# A minibinder against a bacterial tRNA methyltransferase

A tyrosine projects from a helix of the target, offering a broad aromatic ring to pack against and a hydroxyl for hydrogen bonding. Beside it lies a hydrophobic patch, bordered by arginines, histidines and glutamates. This surface belongs to a bacterial tRNA (cytidine(34)-2'-O)-methyltransferase, and the binder facing it is a helical miniprotein of 72 residues. All structures and binding effects described here are computed predictions, not experimental measurements.

Target sequence: MFNVVLVEPEIPSNTGNIIRLCANAGAQLHLIEPLGFKLNDAKMRRAGLDYHEFVSMRVHRSWQDFISHETVHAARMFAFTTRGASQLHHHTFAQDDWFIFGPETRGLSTELLAQFKPEQRVRLPMRPGNRSLNLSNAVAITVFEAWRQQDFAGGV

Starting binder: NDDDANGDGGTPEERDRHVIALFDALYEFLRKYDYNEEADAYLAAVLDRLNAGEISRSQTTSLIKAKMAELQ

Computed backbone of the complex, before any changes:
Amino acid sequence: MFNVVLVEPEIPSNTGNIIRLCANAGAQLHLIEPLGFKLNDAKMRRAGLDYHEFVSMRVHRSWQDFISHETVHAARMFAFTTRGASQLHHHTFAQDDWFIFGPETRGLSTELLAQFKPEQRVRLPMRPGNRSLNLSNAVAITVFEAWRQQDFAGGV
Amino acid sequence: NDDDANGDGGTPEERDRHVIALFDALYEFLRKYDYNEEADAYLAAVLDRLNAGEISRSQTTSLIKAKMAELQ
């Protein structure tokens, strides 16, 4: 199972789409507060969330709280940032890997990125001069590439 | 499903209030009882009953709130 972490997500429809994505792909979702929206927001509910999908995620009060509660192998944590030195397709992902994504408007903070080695700061390749991808798209691409490397194990 | 009966509201607005209350209760439960095996099992079981039509949204909300009070 892959693990997806959203640090301080800001846009309810992105989080709603990612909850469904993680349920469909068998990934464990983690949210790091504060959130930029209420989880009962109408835009979240319009994503058509199942109650079981909703309660399958983990909610953490802070990054420090997350680290204190989760058994995380530091070398298997990957921070996704447009400033990443390595590219998604150059990585071999393994079972139980951790994919870390930042707030939509700010990305991961410099302080948080400093906790990751350069080879663990990953970017999605894009054509020159473009803006970052939408958060739900970035998560979907990452999860499905990692899952593809596992030959879509557990999929039908 | 009795959760949409007159007691839980028949209008879209009334049903929406019950949906909102349930999501609020679920979120509060997740924030308070993360990594709690008893809480996780309770949540799964109560949502199975809701999906089976055995309890309404308002009844589900009440059960979750009662469980939170018990676990404190």
């Amino acid at each position: 199972m892959f693990n997806v972490v959203l640090v301080e997500p800001e846009i309810p429809s992105n989080t709603g789409n990612i909850i469904r994505l993680c349920a469909n792909a068998g990934a464990q979702l983690h949210l790091i507060e504060p959130l930029g929206f209420k989880l009962n927001d109408a835009k979240m509910r319009r994503a058509g969330l199942d109650y079981h999908e909703f309660v399958s995620m983990r909610v953490h009060r802070s990054w420090q709280d997350f680290i204190s509660h989760e058994t995380v192998h530091a070398a298997r944590m990957f921070a996704f940032t447009t400033r990443g030195a390595s590219q998604l397709h150059h990585h071999t992902f393994a079972q139980d890997d951790w994919f870390i994504f930042g707030p939509e408007t700010r990305g991961l903070s410099t302080e948080l990125l400093a906790q990751f080695k350069p080879e663990q700061r990953v970017r999605l390749p894009m054509r020159p001069g473009n803006r970052s991808l939408n958060l739900s798209n970035a998560v979907a691409i990452t999860v499905f590439e990692a899952w593809r490397q596992q030959d879509f194990a557990g999929g039908v | 499903n009795d959760d949409d009966a007159n007691g839980d509201g028949g209008t879209p607005e009334e049903r929406d209030r019950h949906v909102i209350a349930l999501f609020d209760a679920l979120y509060e439960f997740l924030r308070k009882y993360d990594y709690n095996e008893e809480a996780d099992a309770y949540l799964a079981a109560v949502l199975d009953r809701l999906n089976a039509g055995e309890i309404s949204r308002s009844q589900t909300t009440s059960l979750i709130k009662a469980k939170m009070a018990e676990l404190q």

The binder's first helix lies across the patch, a loop reaches a target strand, and the second and third helices meet the tyrosine, Tyr51. Every mutation is in the binder, and each mutant is compared with the baseline, meaning the best design up to that point.

## The first helix and the hydrophobic patch

The mutant p.Asp16Asn/p.Tyr35Ile alters two widely separated contacts. Asp16, in the first helix, forms a salt bridge with target Arg45. Tyr35, in the loop, rests against target His60, His69 and Glu70 and hydrogen-bonds to that glutamate. The pair comes out far behind in the prediction, with no reliable placement on the target. Asparagine lacks the charge and isoleucine lacks the ring and hydroxyl, so either change could be responsible.

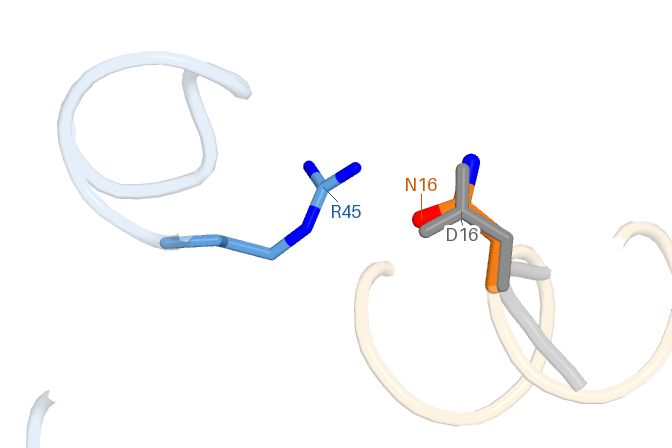
The p.Asp16Asn mutation beside target Arg45, overlaid on the baseline pose, with the old side chain in gray, the new one in orange and the target in blue. In every panel, a dashed line is a polar contact in that particular model; only those that persist from model to model count as bonds in the text.

Further along the helix, p.Phe23Leu replaces a ring that contacts target Asn40, Arg45, Tyr51 and Phe54. This mutant is predicted to bind more weakly. Its docking is too uncertain to interpret, but leucine is smaller than phenylalanine and may fill the space less well in this sequence background.

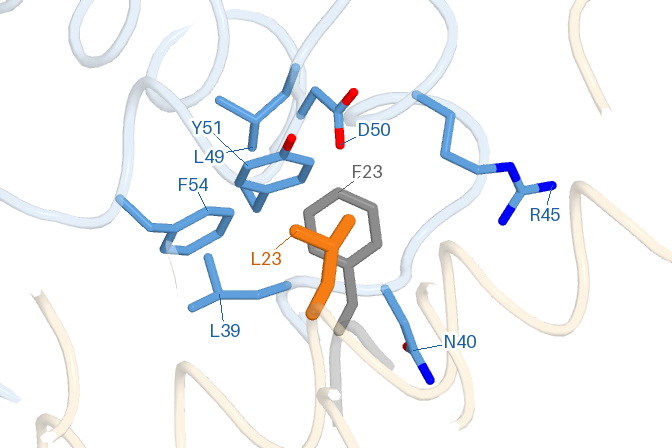
The p.Phe23Leu mutation among target residues including Asn40, Arg45, Tyr51 and Phe54.

Binder Leu22 leans on target Tyr51, and p.Leu22Tyr puts an aromatic ring in its place. The calculation strongly disfavors the change and settles on no dependable complex. Although two tyrosines can stack, they need room and a suitable angle, which this position may not provide.

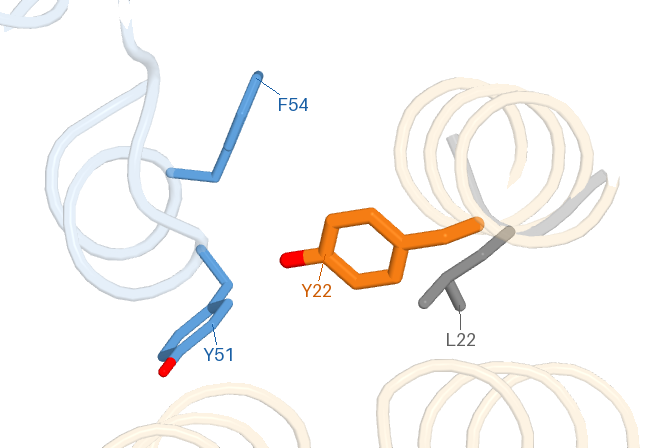
The p.Leu22Tyr mutation next to target Tyr51 and Phe54.

With p.Tyr27Trp, the change falls on a residue that has two jobs. The ring of Tyr27 lies against target Leu35, Leu39 and Val59, while its hydroxyl hydrogen-bonds to target Glu33. The result is a large predicted loss, and the new contacts cannot be trusted. Tryptophan is bulkier and carries its hydrogen-bond donor elsewhere, so it probably cannot reproduce that arrangement.

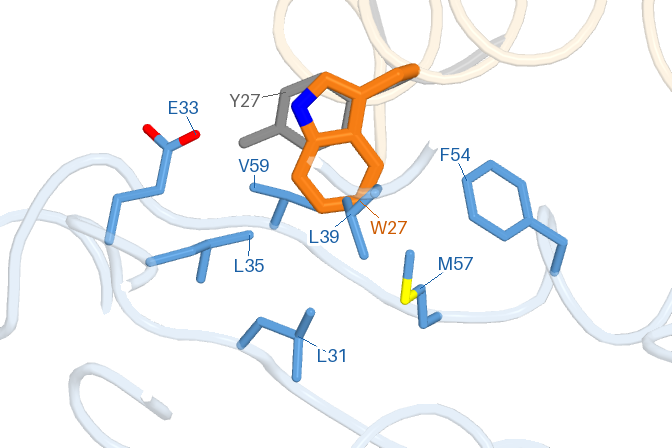
The p.Tyr27Trp mutation superimposed on the baseline pose, near target Glu33, Leu35, Leu39 and Val59.

In p.Phe23Trp/p.Tyr27Phe, both positions stay aromatic: the ring facing target Arg45, Tyr51 and Phe54 grows, and the hydroxyl that meets target Glu33 disappears. The combination is predicted to be strongly deleterious, and no clear binding mode emerges. Crowding at position 23 and the missing hydrogen bond at position 27 are both plausible causes.

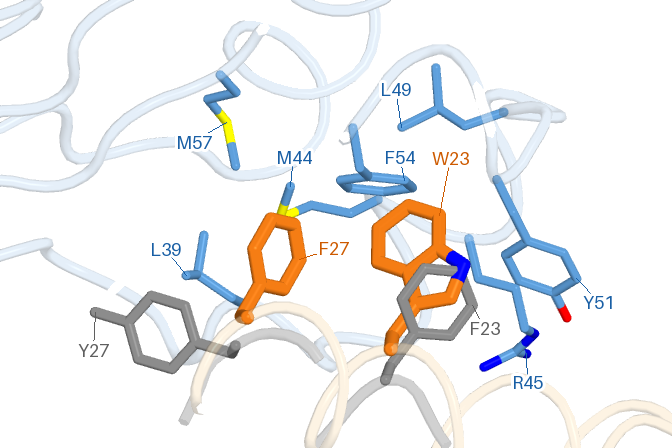
The p.Phe23Trp/p.Tyr27Phe pair with target residues including Leu39, Arg45, Tyr51 and Phe54.

Binder Leu30 nestles against target Phe54, Val55 and Met57, and p.Leu30Tyr gives it a longer, stiffer side chain with a polar tip. The mutant is predicted to bind much more weakly. There is no credible structure to inspect, but a compact aliphatic group seems to suit this nonpolar spot better than a phenol does.

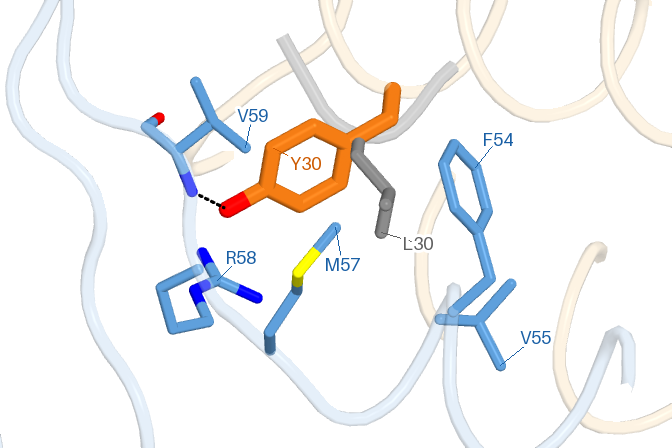
The p.Leu30Tyr mutation facing target Phe54, Val55, Met57, Arg58 and Val59.

## The loop and the target strand

In the loop, p.Asp34Thr replaces an aspartate that lies against target Arg58 and forms a salt bridge with it. This mutant comes out ahead in the prediction and becomes the baseline. Thr34 still touches Arg58 and adds a hydrogen bond to the backbone of target Val59. Its neighbor Tyr35 also shifts, leaving target Glu70 and hydrogen-bonding to target His60. An exposed salt bridge competes with water and often contributes little, so a bond to the relatively rigid backbone may locate the loop better.

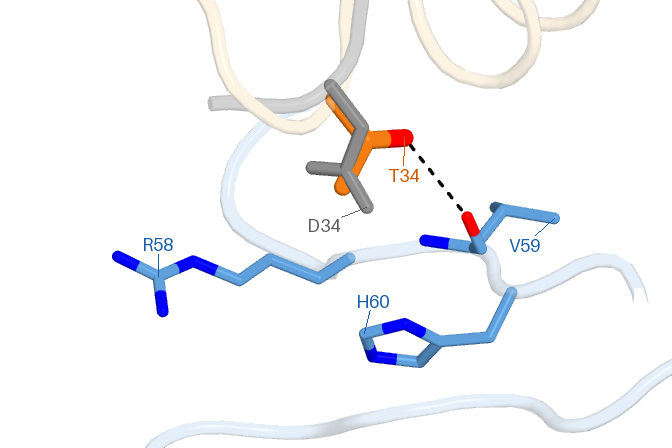
The p.Asp34Thr mutation alongside target Arg58, Val59 and His60.

With Thr34 in place, p.Tyr27Gln exchanges the tyrosine that meets target Glu33, Leu35, Leu39 and Val59 for a flexible amide. A large predicted loss follows, with the binder's position left unresolved. Glutamine can donate a hydrogen bond, but it presumably cannot replace the ring's packing against the nonpolar residues.

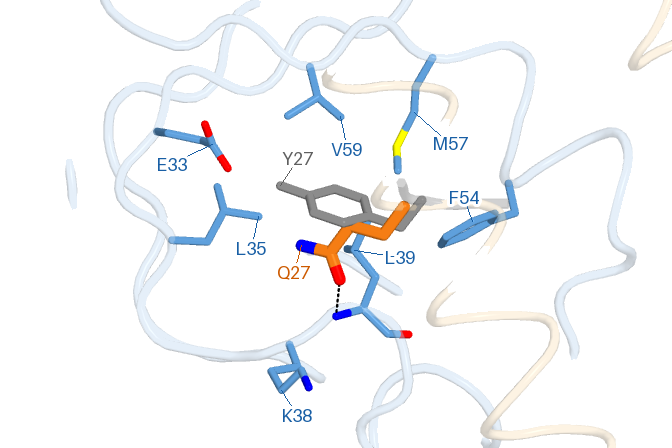
The p.Tyr27Gln mutation amid target residues including Glu33, Leu35, Leu39 and Val59.

## The patch and its polar rim

The mutant p.Val19Glu/p.Phe23Leu changes residues one helical turn apart. Val19 only grazes target Arg45 and Tyr51, while Phe23 in this baseline contacts both of them and target Phe54. The calculation favors the pair, and both mutations are carried forward. Glu19 now lies along Arg45 and Tyr51 and hydrogen-bonds to the tyrosine, while Leu23 keeps the phenylalanine's partners and also reaches target Asn40.

Leu23 alone is disfavored in the starting design, so its effect may depend on its surroundings. The longer Glu19 could compensate for the smaller side chain, but it is not tested separately, and Thr34 is now present too.

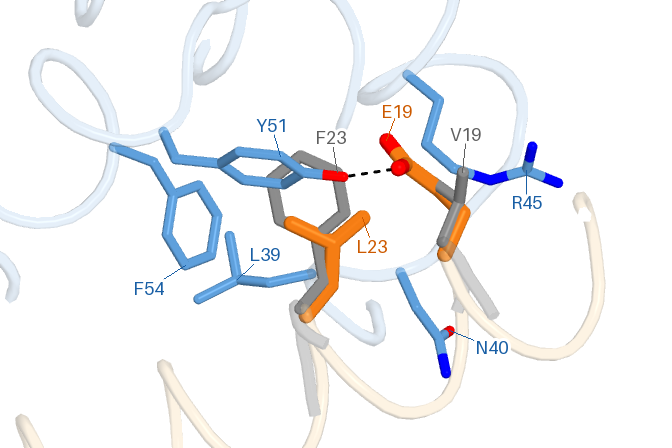
The p.Val19Glu/p.Phe23Leu pair against target Leu39, Asn40, Arg45, Tyr51 and Phe54.

Binder Arg31 has mixed surroundings: it forms a salt bridge with target Glu33 and touches target Val59, but also sits close to the positive target Arg61. Reversing its charge with p.Arg31Glu is predicted to be highly deleterious, and gives no trustworthy complex. Any attraction to Arg61 is probably outweighed by turning the Glu33 salt bridge into a repulsion.

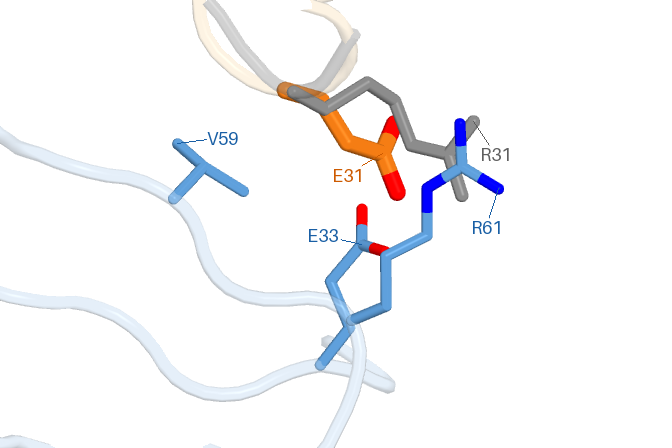
The p.Arg31Glu mutation laid onto the baseline pose, with target Glu33, Val59 and Arg61.

On the second helix, p.Asn51Ser shortens a side chain that hydrogen-bonds to target His52. The change is predicted to be neutral, and the baseline keeps Asn51. Serine makes only glancing contact with the histidine, which suggests that this hydrogen bond adds little, perhaps because binder Asp48 also engages His52.

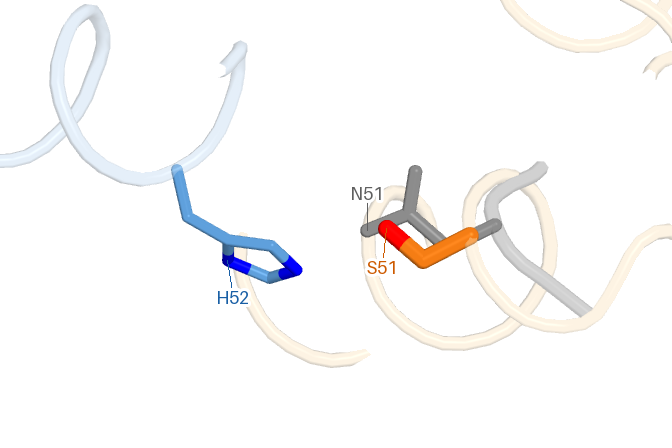
The p.Asn51Ser mutation beside target His52.

Back on the first helix, p.Leu26Lys/p.Tyr27Leu alters adjacent residues. Leu26 sits against target Tyr51, Phe54 and Val55, and Tyr27 spans target Glu33, Leu35, Leu39 and Val59. This mutant falls far behind in the prediction and cannot be placed with confidence. Burying a lysine among hydrophobic groups is usually costly, and leucine lacks the tyrosine's reach and hydroxyl, but the two effects cannot be separated here.

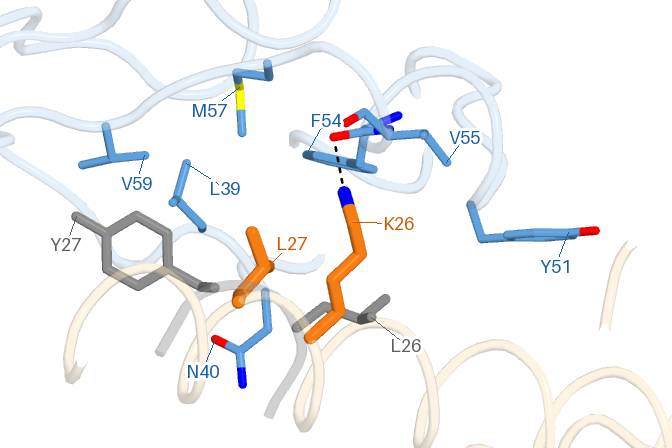
The p.Leu26Lys/p.Tyr27Leu pair with target residues including Leu39, Tyr51, Phe54, Val55 and Val59.

## The second helix

Binder Asp40 forms a salt bridge with target Arg58, and p.Asp40Arg reverses its charge. The mutant is predicted to bind more tightly, so Arg40 joins the baseline. The new side chain hydrogen-bonds to the backbone of target Val55, Ser56 and Met57. It does sit near the like charge of Arg58, but that target residue finds a new salt-bridge partner in binder Glu37. Arginine's long reach and donor-rich tip suit backbone carbonyls, and these bonds, with the replacement salt bridge, appear to outweigh the repulsion.

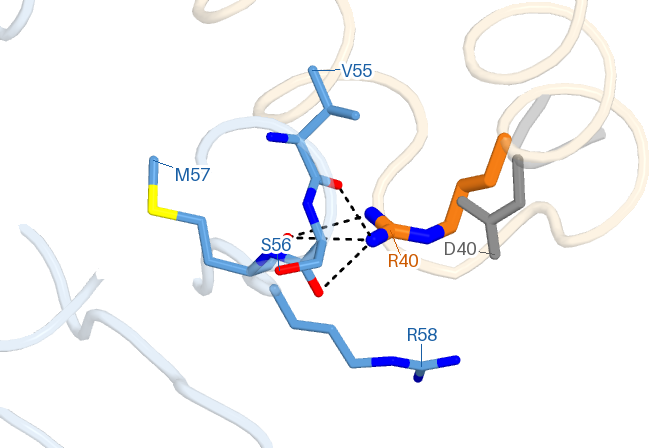
The p.Asp40Arg mutation along target Val55, Ser56, Met57 and Arg58.

Two turns further on, p.Leu47Gln puts a polar side chain where leucine touches target Tyr51, His52 and Val55. The calculation disfavors it. Gln47 stays against Tyr51 and Val55 but loses His52. In the first helix, Leu26 also parts from target Tyr51 and Leu30 from target Phe54, so Leu47 may help seat the whole hydrophobic face.

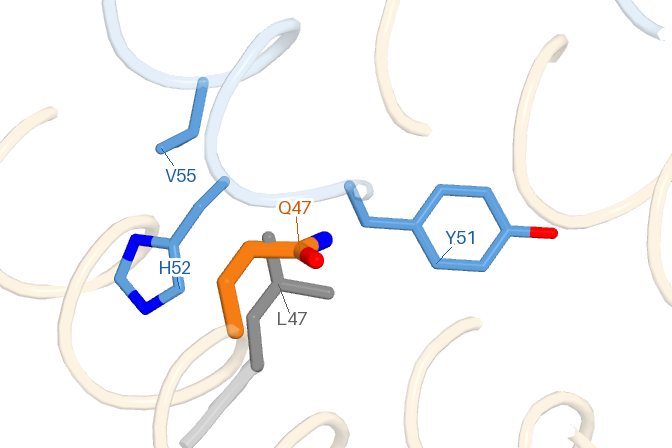
The p.Leu47Gln mutation near target Tyr51, His52 and Val55.

## Across the helical face

In the current baseline, Glu19 rests on target Arg45, and Tyr27 keeps its hydrogen bond to target Glu33 along with its nonpolar contacts. The mutant p.Glu19Lys/p.Tyr27Phe reverses the charge of one and removes the hydroxyl of the other. Predicted binding is much weaker. Lys19 leaves Arg45 and merely brushes target Tyr51, while Phe27 retains target Leu35 and Leu39 but loses Glu33 and Val59. Binder Leu26 and Leu30 also lose target Val55 and Met57, respectively. Repulsion from Arg45 and the absent hydroxyl could each contribute.

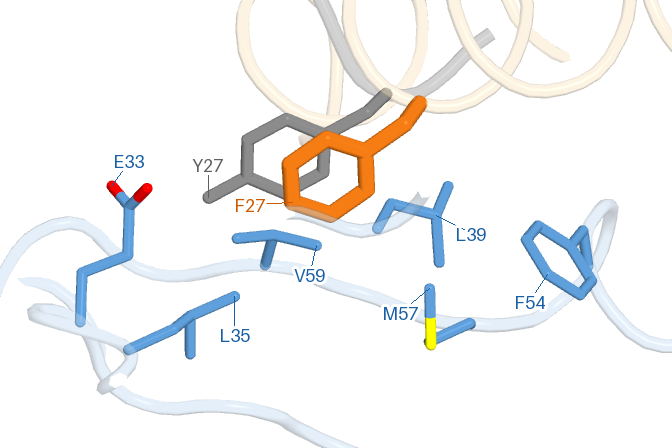
The p.Tyr27Phe mutation with target residues including Glu33, Leu35, Leu39 and Val59.

The mutation p.Asp16Glu lengthens the acidic side chain paired with target Arg45 by one methylene group. It comes out about level in the prediction, and Asp16 stays. The salt bridge persists, probably because the flexible arginine can accommodate either length.

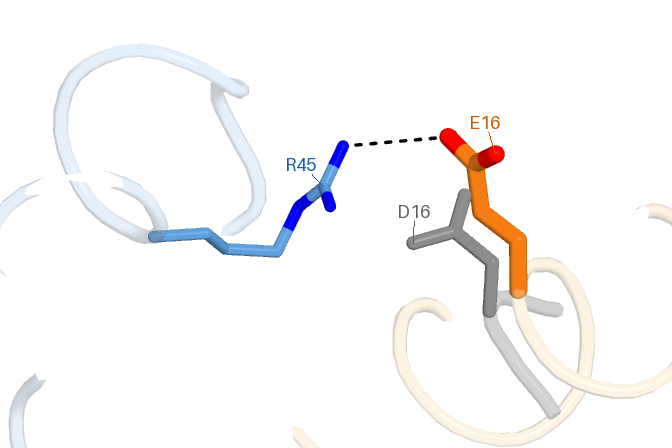
The p.Asp16Glu mutation opposite target Arg45.

In p.Ile20Met/p.Leu26Tyr, the residues replaced are an isoleucine touching target Asn40 and the leucine against target Tyr51, Phe54 and Val55. The outcome is a predicted loss. Met20 scarcely reaches the target, while Tyr26 contacts target Leu39, Phe54 and Met57 and hydrogen-bonds to the Phe54 backbone. Other contacts appear, including binder Leu30 with target Val59, but Leu30 gives up Phe54 and Val55, and binder Leu23 loses Tyr51. The new interactions apparently do not repay the disturbed packing, although neither mutation can be blamed alone.

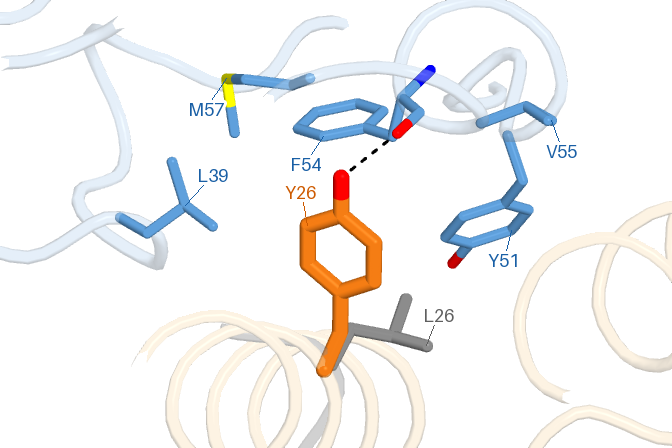
The p.Leu26Tyr mutation among target Leu39, Tyr51, Phe54, Val55 and Met57.

The mutant p.Arg40Asp/p.Asn51Gly restores aspartate where arginine bonds to the target backbone from Val55 to Met57, and removes a side chain that now only skims target His52. It is strongly disfavored by the calculation. Asp40 hardly contacts target Arg58, and Gly51 has no consistent partner. Binder Glu19 gains a salt bridge with target Arg45, but binder Leu26 and Leu30 both lose packing. The loss agrees with the earlier preference for Arg40, though glycine may also destabilize the helix.

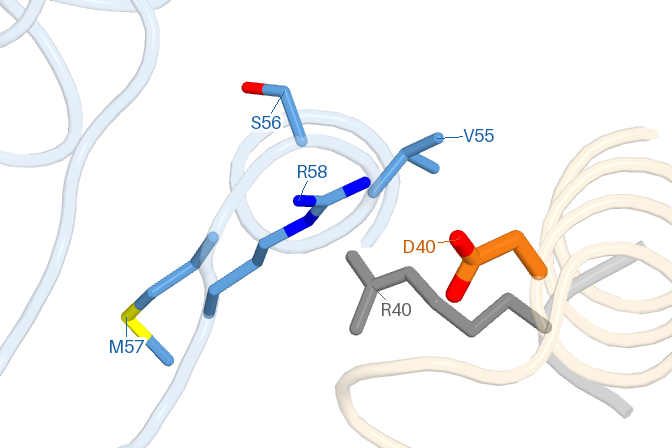
The p.Arg40Asp mutation beside target Val55, Ser56, Met57 and Arg58.

## The whole interface

The best design in the series carries p.Val19Glu/p.Phe23Leu/p.Asp34Thr/p.Asp40Arg. It comes out far ahead of the starting binder in the prediction, and its interface is modelled with confidence.

Final binder: NDDDANGDGGTPEERDRHEIALLDALYEFLRKYTYNEEARAYLAAVLDRLNAGEISRSQTTSLIKAKMAELQ

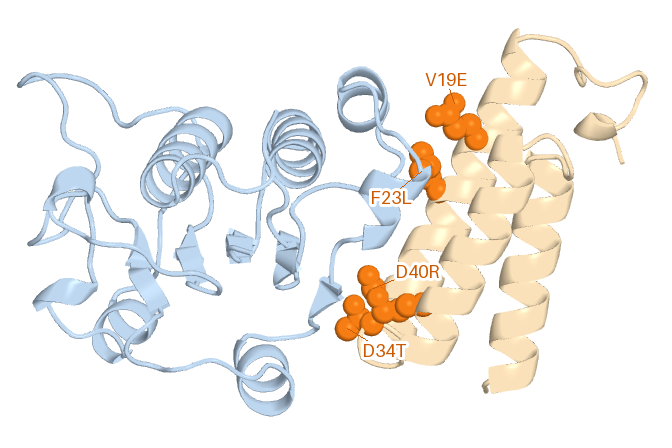
The whole final complex, with the target in pale blue, the binder in pale orange and the side chains that differ from the start as orange spheres.

The predictions favor a compact aliphatic face over target Tyr51, Phe54, Val55 and Met57, supplied here by binder leucines 22, 23, 26, 30, 43, 47 and 50. Leu23 is favored only in a design that also has Glu19 and Thr34. Position 27 is best served by tyrosine, whose ring covers target Leu35, Leu39 and Val59 while its hydroxyl reaches Glu33. Every mutant that replaces it, alone or in a pair, falls far behind.

Around that core, the calculation favors side chains that hydrogen-bond to the target backbone, with Thr34 and Arg40 each preferred to an aspartate paired with target Arg58. The favored design also keeps acidic residues at positions 16 and 19 near target Arg45, Arg31 beside target Glu33, and Tyr35 against target His60 and His69. Position 16 accepts either acid, and position 51 accepts serine as readily as asparagine.

The predictions argue against tyrosine at positions 22 and 30, glutamine at 47 and a negative charge at 31. Less directly, since the evidence comes from paired mutations, they also discourage lysine at 19, tryptophan at 23, and a charged or bulky side chain at 26.